Substitutions in a helical minibinder against a WYL domain-containing protein

The binder covered a patch of strands and flanking loops on a WYL domain-containing protein from Candidatus Nitrososphaera evergladensis, a surface mixing aromatic, polar and charged side chains. All structures and binding effects described here were computed, not measured.

Target sequence: MAYVYHSIDEIIRAAIVSKNIIEFSYHNHDRIAEPHVYGIHNGRKQLLVYQIGGQSSSGNIPGWRRVNVDEMTSARITTQTFAGPRHYPSGQHGSFDEILAVVTYRDEIAE

Starting binder, 63 residues: MSPIIREIRRMAKEVDDLQKALEKEIAKAMKEGDEKRLEILYKMLFDAQDLEDDLKRLEAAAQ

Computed backbone of the complex, before any changes:
Amino acid sequence: MAYVYHSIDEIIRAAIVSKNIIEFSYHNHDRIAEPHVYGIHNGRKQLLVYQIGGQSSSGNIPGWRRVNVDEMTSARITTQTFAGPRHYPSGQHGSFDEILAVVTYRDEIAE
Amino acid sequence: MSPIIREIRRMAKEVDDLQKALEKEIAKAMKEGDEKRLEILYKMLFDAQDLEDDLKRLEAAAQ
């Protein structure tokens, strides 16, 4: 059995809707993270994630990262889920010029 | 190694140190319930991460 992901945009939106943990590579590090807010900032598509595993050359793990979507590679949705928004900053959208998707407490049932 | 690449890497280390310092301040502000300070600190953290990403692009261009 094979499955197809059409684009990084579709992967991110699906993972946000279903509150799935994602894995991806970013700046030569493998990351395991909760996708919280997908938006546009200064003309770039960015994803706010809470990184819970993998590696990073800077900052803490677990920790919040806002990553450039066009530099994400090998992205995939895992079967693991998370509860939803965290107090900060996933409830704070002021650092995005436009919101494309945002995680909610409501369970979304895919059709 | 190019002197430019050496300087870019030096700046990247300083930006990493800044991110760690910001995360410590964020933890303190969370414990104190200081919502206004949290908003400012997170904006600073994400700007620092953008700077780090820009430095990585500069390094790639210099190689």

The binder's second helix supplied most contacts, while its first lay beside the target loop around Ser58. Each step modified the running best, initially the starting design.

Step 1 introduced D50V and D53W, and the modelled interface deteriorated sharply. On the second helix, Asp50 had formed a salt bridge with target Arg66, and Asp53 had hydrogen-bonded to target Tyr26, His27 and Asn68. The variant could not be placed reliably, perhaps because hydrophobic side chains suited this polar area poorly.

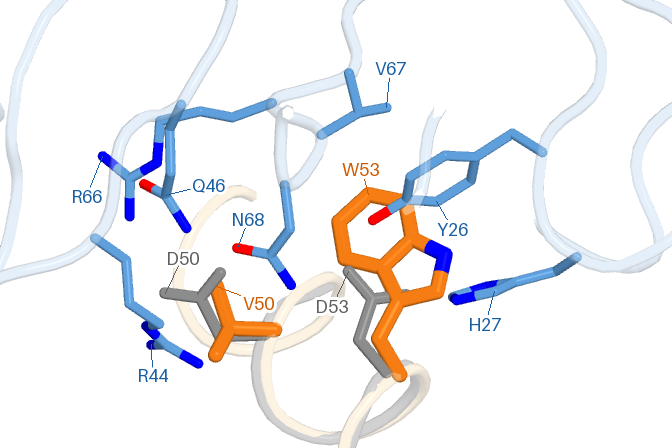
D50V and D53W, overlaid on the earlier pose near target Tyr26, His27 and Arg66, with old side chains gray, new ones orange and target residues blue. The close-ups each come from a single predicted structure, whose polar contacts are dashed; only those that persist from model to model count as bonds in the text.

Step 2, E39A with Y42F, was predicted to be harmful. Position 39 remained marginal, while Phe42 kept the tyrosine's packing against target Trp64 and Pro89 and added Tyr88. Binder Glu52 lost a hydrogen bond to target Ser57, but the contacts offered no clear explanation.

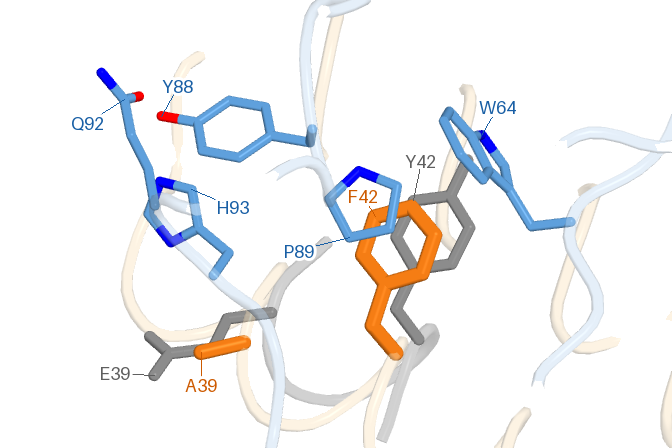
E39A and Y42F near target Trp64, Tyr88 and Pro89.

With D16A and D53S in step 3, the modelled interface improved, giving a new running best. Ala16, on the first helix, still rested against target Ser58. Ser53 kept only the hydrogen bond to target Tyr26. Removing carboxylates may have lowered the cost of shedding water, though neither substitution could be credited alone.

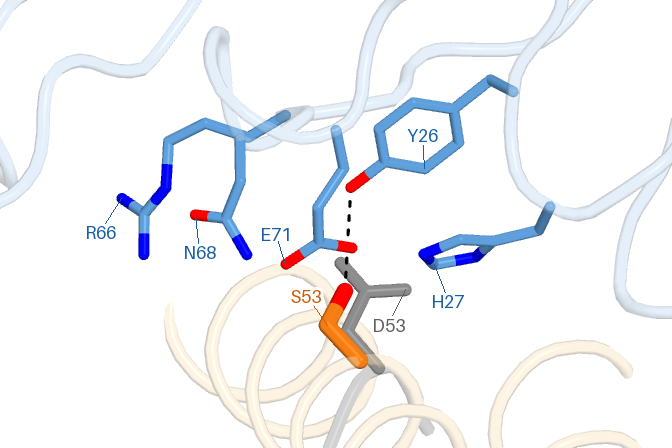
D53S near target Tyr26, His27 and Asn68.

Step 4 combined E39W and L45Y and was predicted to be very harmful. Trp39 packed against target Tyr88 as the glutamate had, while Tyr45 lost the leucine's faint contact with target Trp64. Binder Ser53 also lost its bond to target Tyr26, so the added bulk may have shifted the helix.

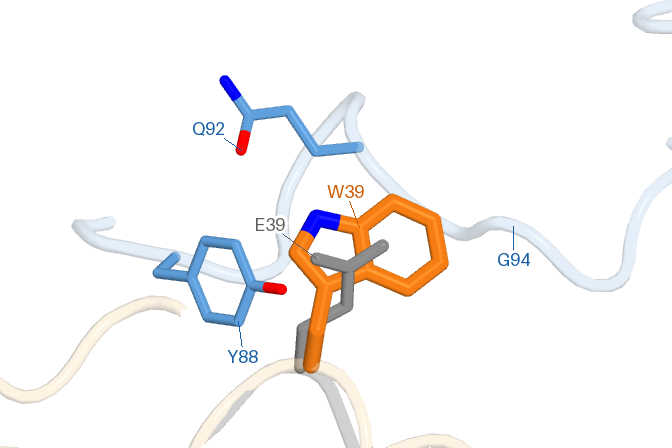
E39W near target Tyr88 and Gln92.

The modelled interface deteriorated in step 5, with K56D and R57Q. Lys56 had lain against target His27, which the shorter aspartate hardly reached. Gln57 removed a positive charge near target Arg44 and hydrogen-bonded to Glu71, but this apparently did not compensate.

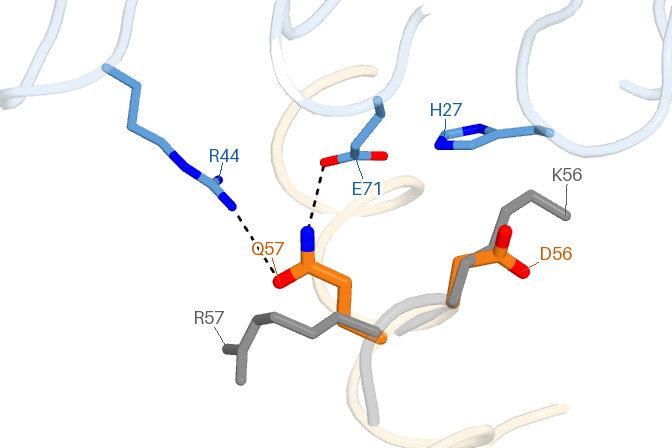
K56D and R57Q near target His27, Arg44 and Glu71.

M30F and L45M, in step 6, brought a large predicted loss. Unlike the methionine, Phe30 on the first helix engaged target Tyr88 and Pro89, while Met45 found no lasting partner. However, binder Phe46 left target Pro89 and the bridge from binder Asp50 to target Arg66 broke, suggesting that new peripheral contacts came at the centre's expense.

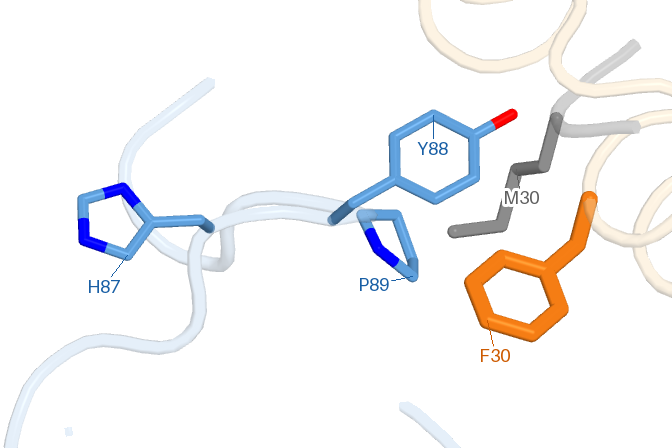
M30F near target Tyr88 and Pro89.

Step 7 paired A16D with F46L and was predicted to be harmful. The restored Asp16 hydrogen-bonded to target Ser57. Leu46 kept the phenylalanine's contacts with target Leu48, Arg65 and Arg66 but lost Trp64 and Pro89, probably because it was too small to span this patch.

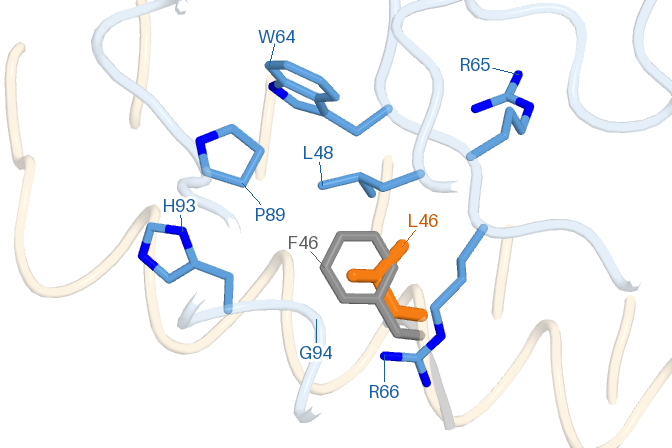
F46L near target Leu48, Trp64, Arg66 and Pro89.

In step 8, M1P and K56F improved the modelled interface, and both were carried forward. Neither residue at position 1 made steady contact with the target. Phe56 packed against target His27 as the lysine had, and a flat ring plausibly suited the histidine better, although the two substitutions were not separated.

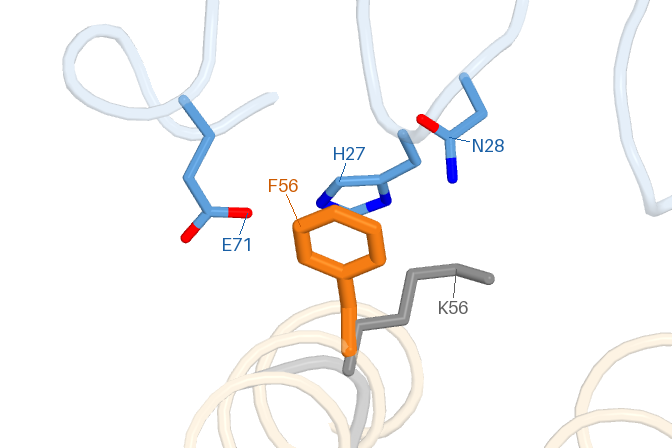
K56F near target His27 and Asn28.

Step 9, K43D with R57K, was predicted to do harm. Position 43 stayed clear of the target. Lys57 preserved the arginine's salt bridge to target Glu71 and remained near the like-charged Arg44, and binder Asp47 gained a bridge to target Arg66. These contacts did not account for the decline.

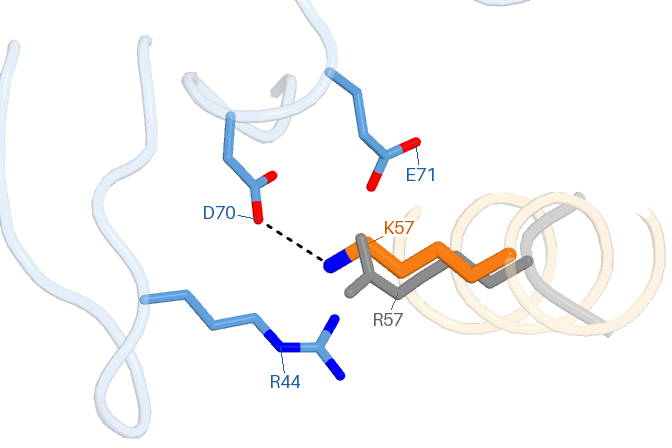
R57K near target Arg44, Asp70 and Glu71.

After D47E and E52M in step 10, the modelled interface deteriorated. Both positions only grazed the target: position 47 moved from target Arg66 to His41, and position 52 from Ser57 to Ser58. Neither replacement found a firm partner, and the cause of the loss was unclear.

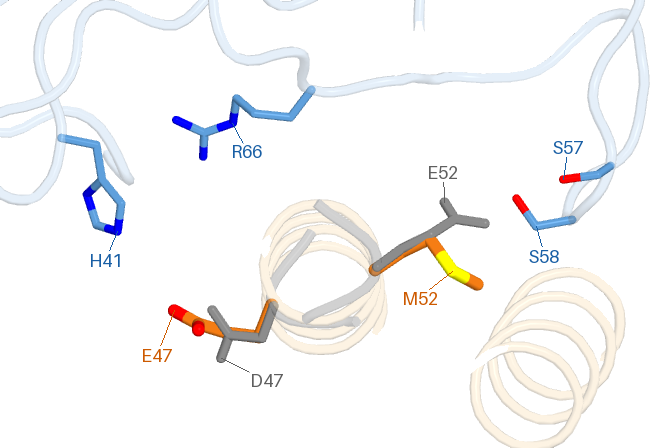
D47E and E52M near target His41, Ser57, Ser58 and Arg66.

K20W and Q49E were predicted to be very harmful in step 11. Trp20 simply took over the lysine's contact with target Ser58. Gln49 had hydrogen-bonded to the backbone of target Trp64 and Arg66, whereas Glu49 kept only the latter. An amide can both donate and accept hydrogen bonds, while a carboxylate only accepts, which may explain this.

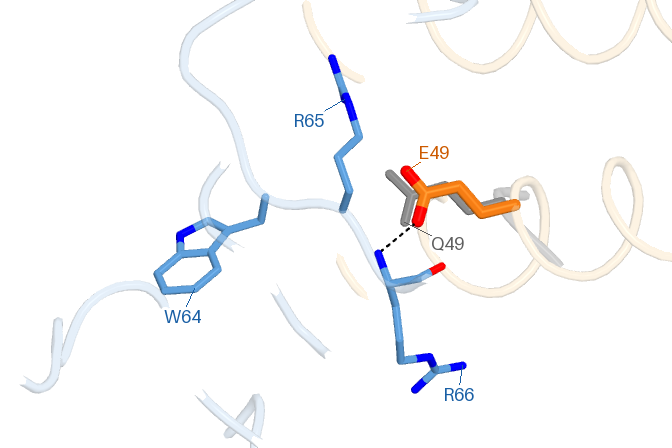
Q49E near target Trp64, Arg65 and Arg66.

Step 12 made F46M and R57N, and the modelled interface deteriorated markedly. Met46 touched target Arg66 and Gly94 but gave up the ring's packing on Leu48 and Trp64. Asn57 lost the salt bridge to target Glu71. Either loss could have contributed.

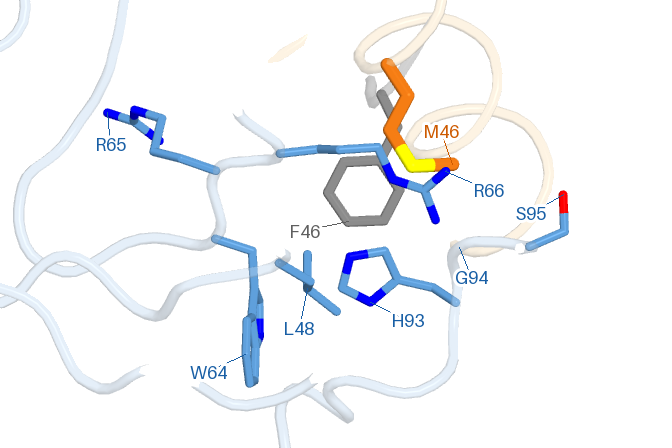
F46M near target Leu48, Trp64, Arg66 and Gly94.

For step 13, E23N with F46N, the predicted harm was large. Glu23, on the first helix, had hydrogen-bonded to target Asn60 and paired with Arg65; Asn23 merely brushed Asn60. The small, polar Asn46 abandoned target Leu48 and Trp64, and binder Asp50 lost its salt bridge, consistent with a need for hydrophobic bulk at position 46.

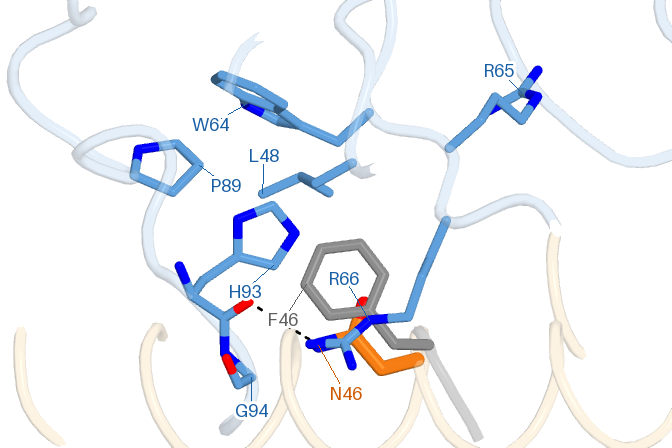
F46N near target Leu48, Trp64 and Arg66.

E35R and Y42I, in step 14, made the modelled interface deteriorate severely. Arg35 lost the glutamate's slight contact with target Tyr88. Tyr42 had packed against target Trp64 and Pro89, but Ile42 scarcely reached even the proline, suggesting that a short, branched side chain could not replace the ring.

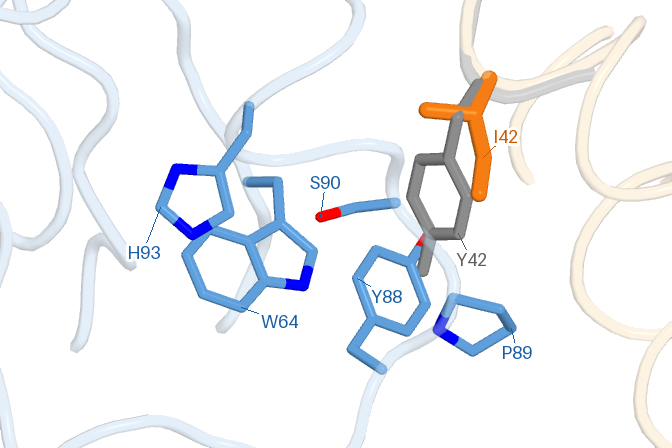
Y42I near target Trp64, Tyr88 and Pro89.

Step 15 joined E23F with Y42F and was predicted to be helpful, becoming the running best. Phe23 traded the glutamate's polar bonds for packing against target Asn60, Gly63 and Arg65. Phe42 added target Tyr88 to Trp64 and Pro89. Since Y42F had also featured in the unfavorable step 2, its value may have depended on context, or Phe23 may have supplied the gain.

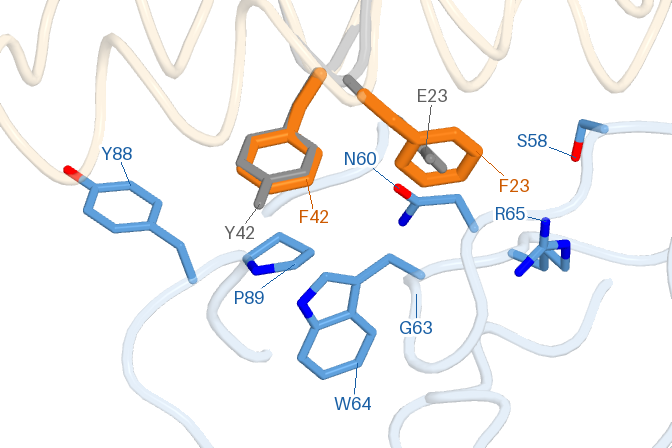
E23F and Y42F near target Asn60, Gly63, Trp64, Arg65 and Tyr88.

With F23N and F42L in step 16, the modelled interface deteriorated greatly. Of the phenylalanines' partners on the target, Asn23 retained only Asn60 and Leu42 only Pro89. The smaller side chains presumably left the area around target Trp64 poorly covered.

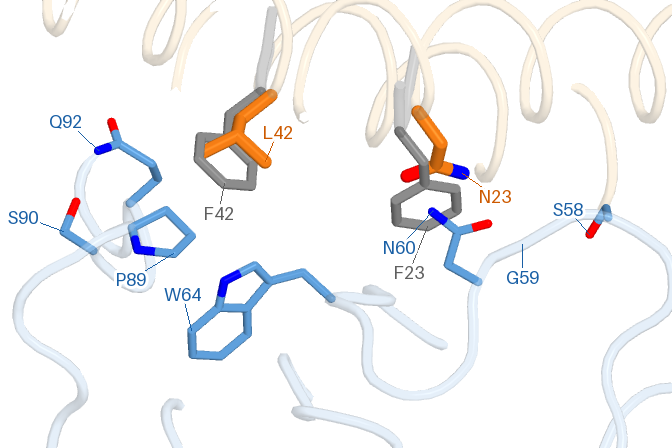
F23N and F42L near target Asn60, Trp64 and Pro89.

Step 17, F23W with F42Y, was predicted to be very harmful. Trp23 reached target Gly59 and Trp64 but left Arg65, and Tyr42 lost target Tyr88. Binder Gln49 also lost its backbone bond to target Trp64. Earlier running bests had tolerated Tyr42, so the larger tryptophan may have crowded the site.

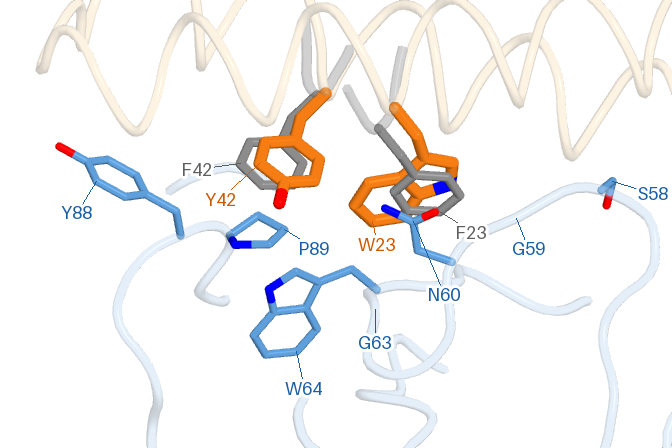
F23W and F42Y near target Gly59, Asn60, Trp64 and Tyr88.

The best design overall came from step 15. It carried M1P, D16A, E23F, Y42F, D53S and K56F, and its confidently modelled interface was greatly improved over the start.

Final sequence: PSPIIREIRRMAKEVADLQKALFKEIAKAMKEGDEKRLEILFKMLFDAQDLESDLFRLEAAAQ

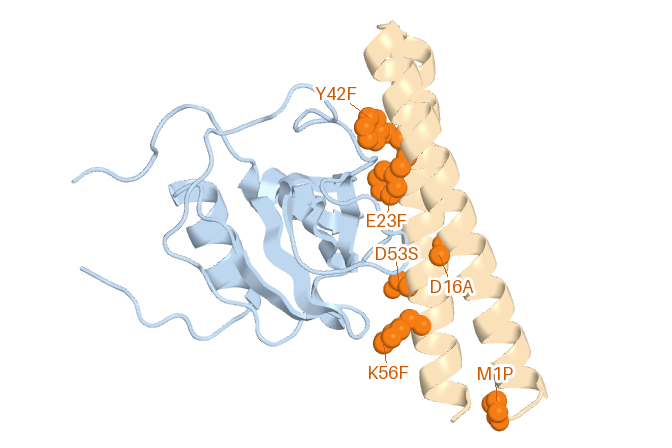
The final complex, with the target pale blue, the binder pale orange and side chains differing from the start as orange spheres.

For this target, the predictions favored aromatic packing around its Trp64, though substitutions were always paired, leaving individual contributions inferred. On the binder, that meant phenylalanine at 46 against target Leu48 and Trp64, phenylalanine or tyrosine at 42 against Trp64 and Pro89, and phenylalanine at 23 over Gly63 and Arg65. Another phenylalanine, at 56, suited target His27.

The favored polar contacts joined binder Gln49 to the target backbone at Trp64 and Arg66, binder Asp50 to target Arg66, and binder Arg57 to target Asp70 and Glu71. Small residues suited binder positions 16 and 53, with Ser53 finally hydrogen-bonding to target Asn68 and Glu71. The predictions argued against non-aromatic residues at 42 or 46, glutamate at 49, replacing Arg57, and tryptophan at 20, 23, 39 or 53.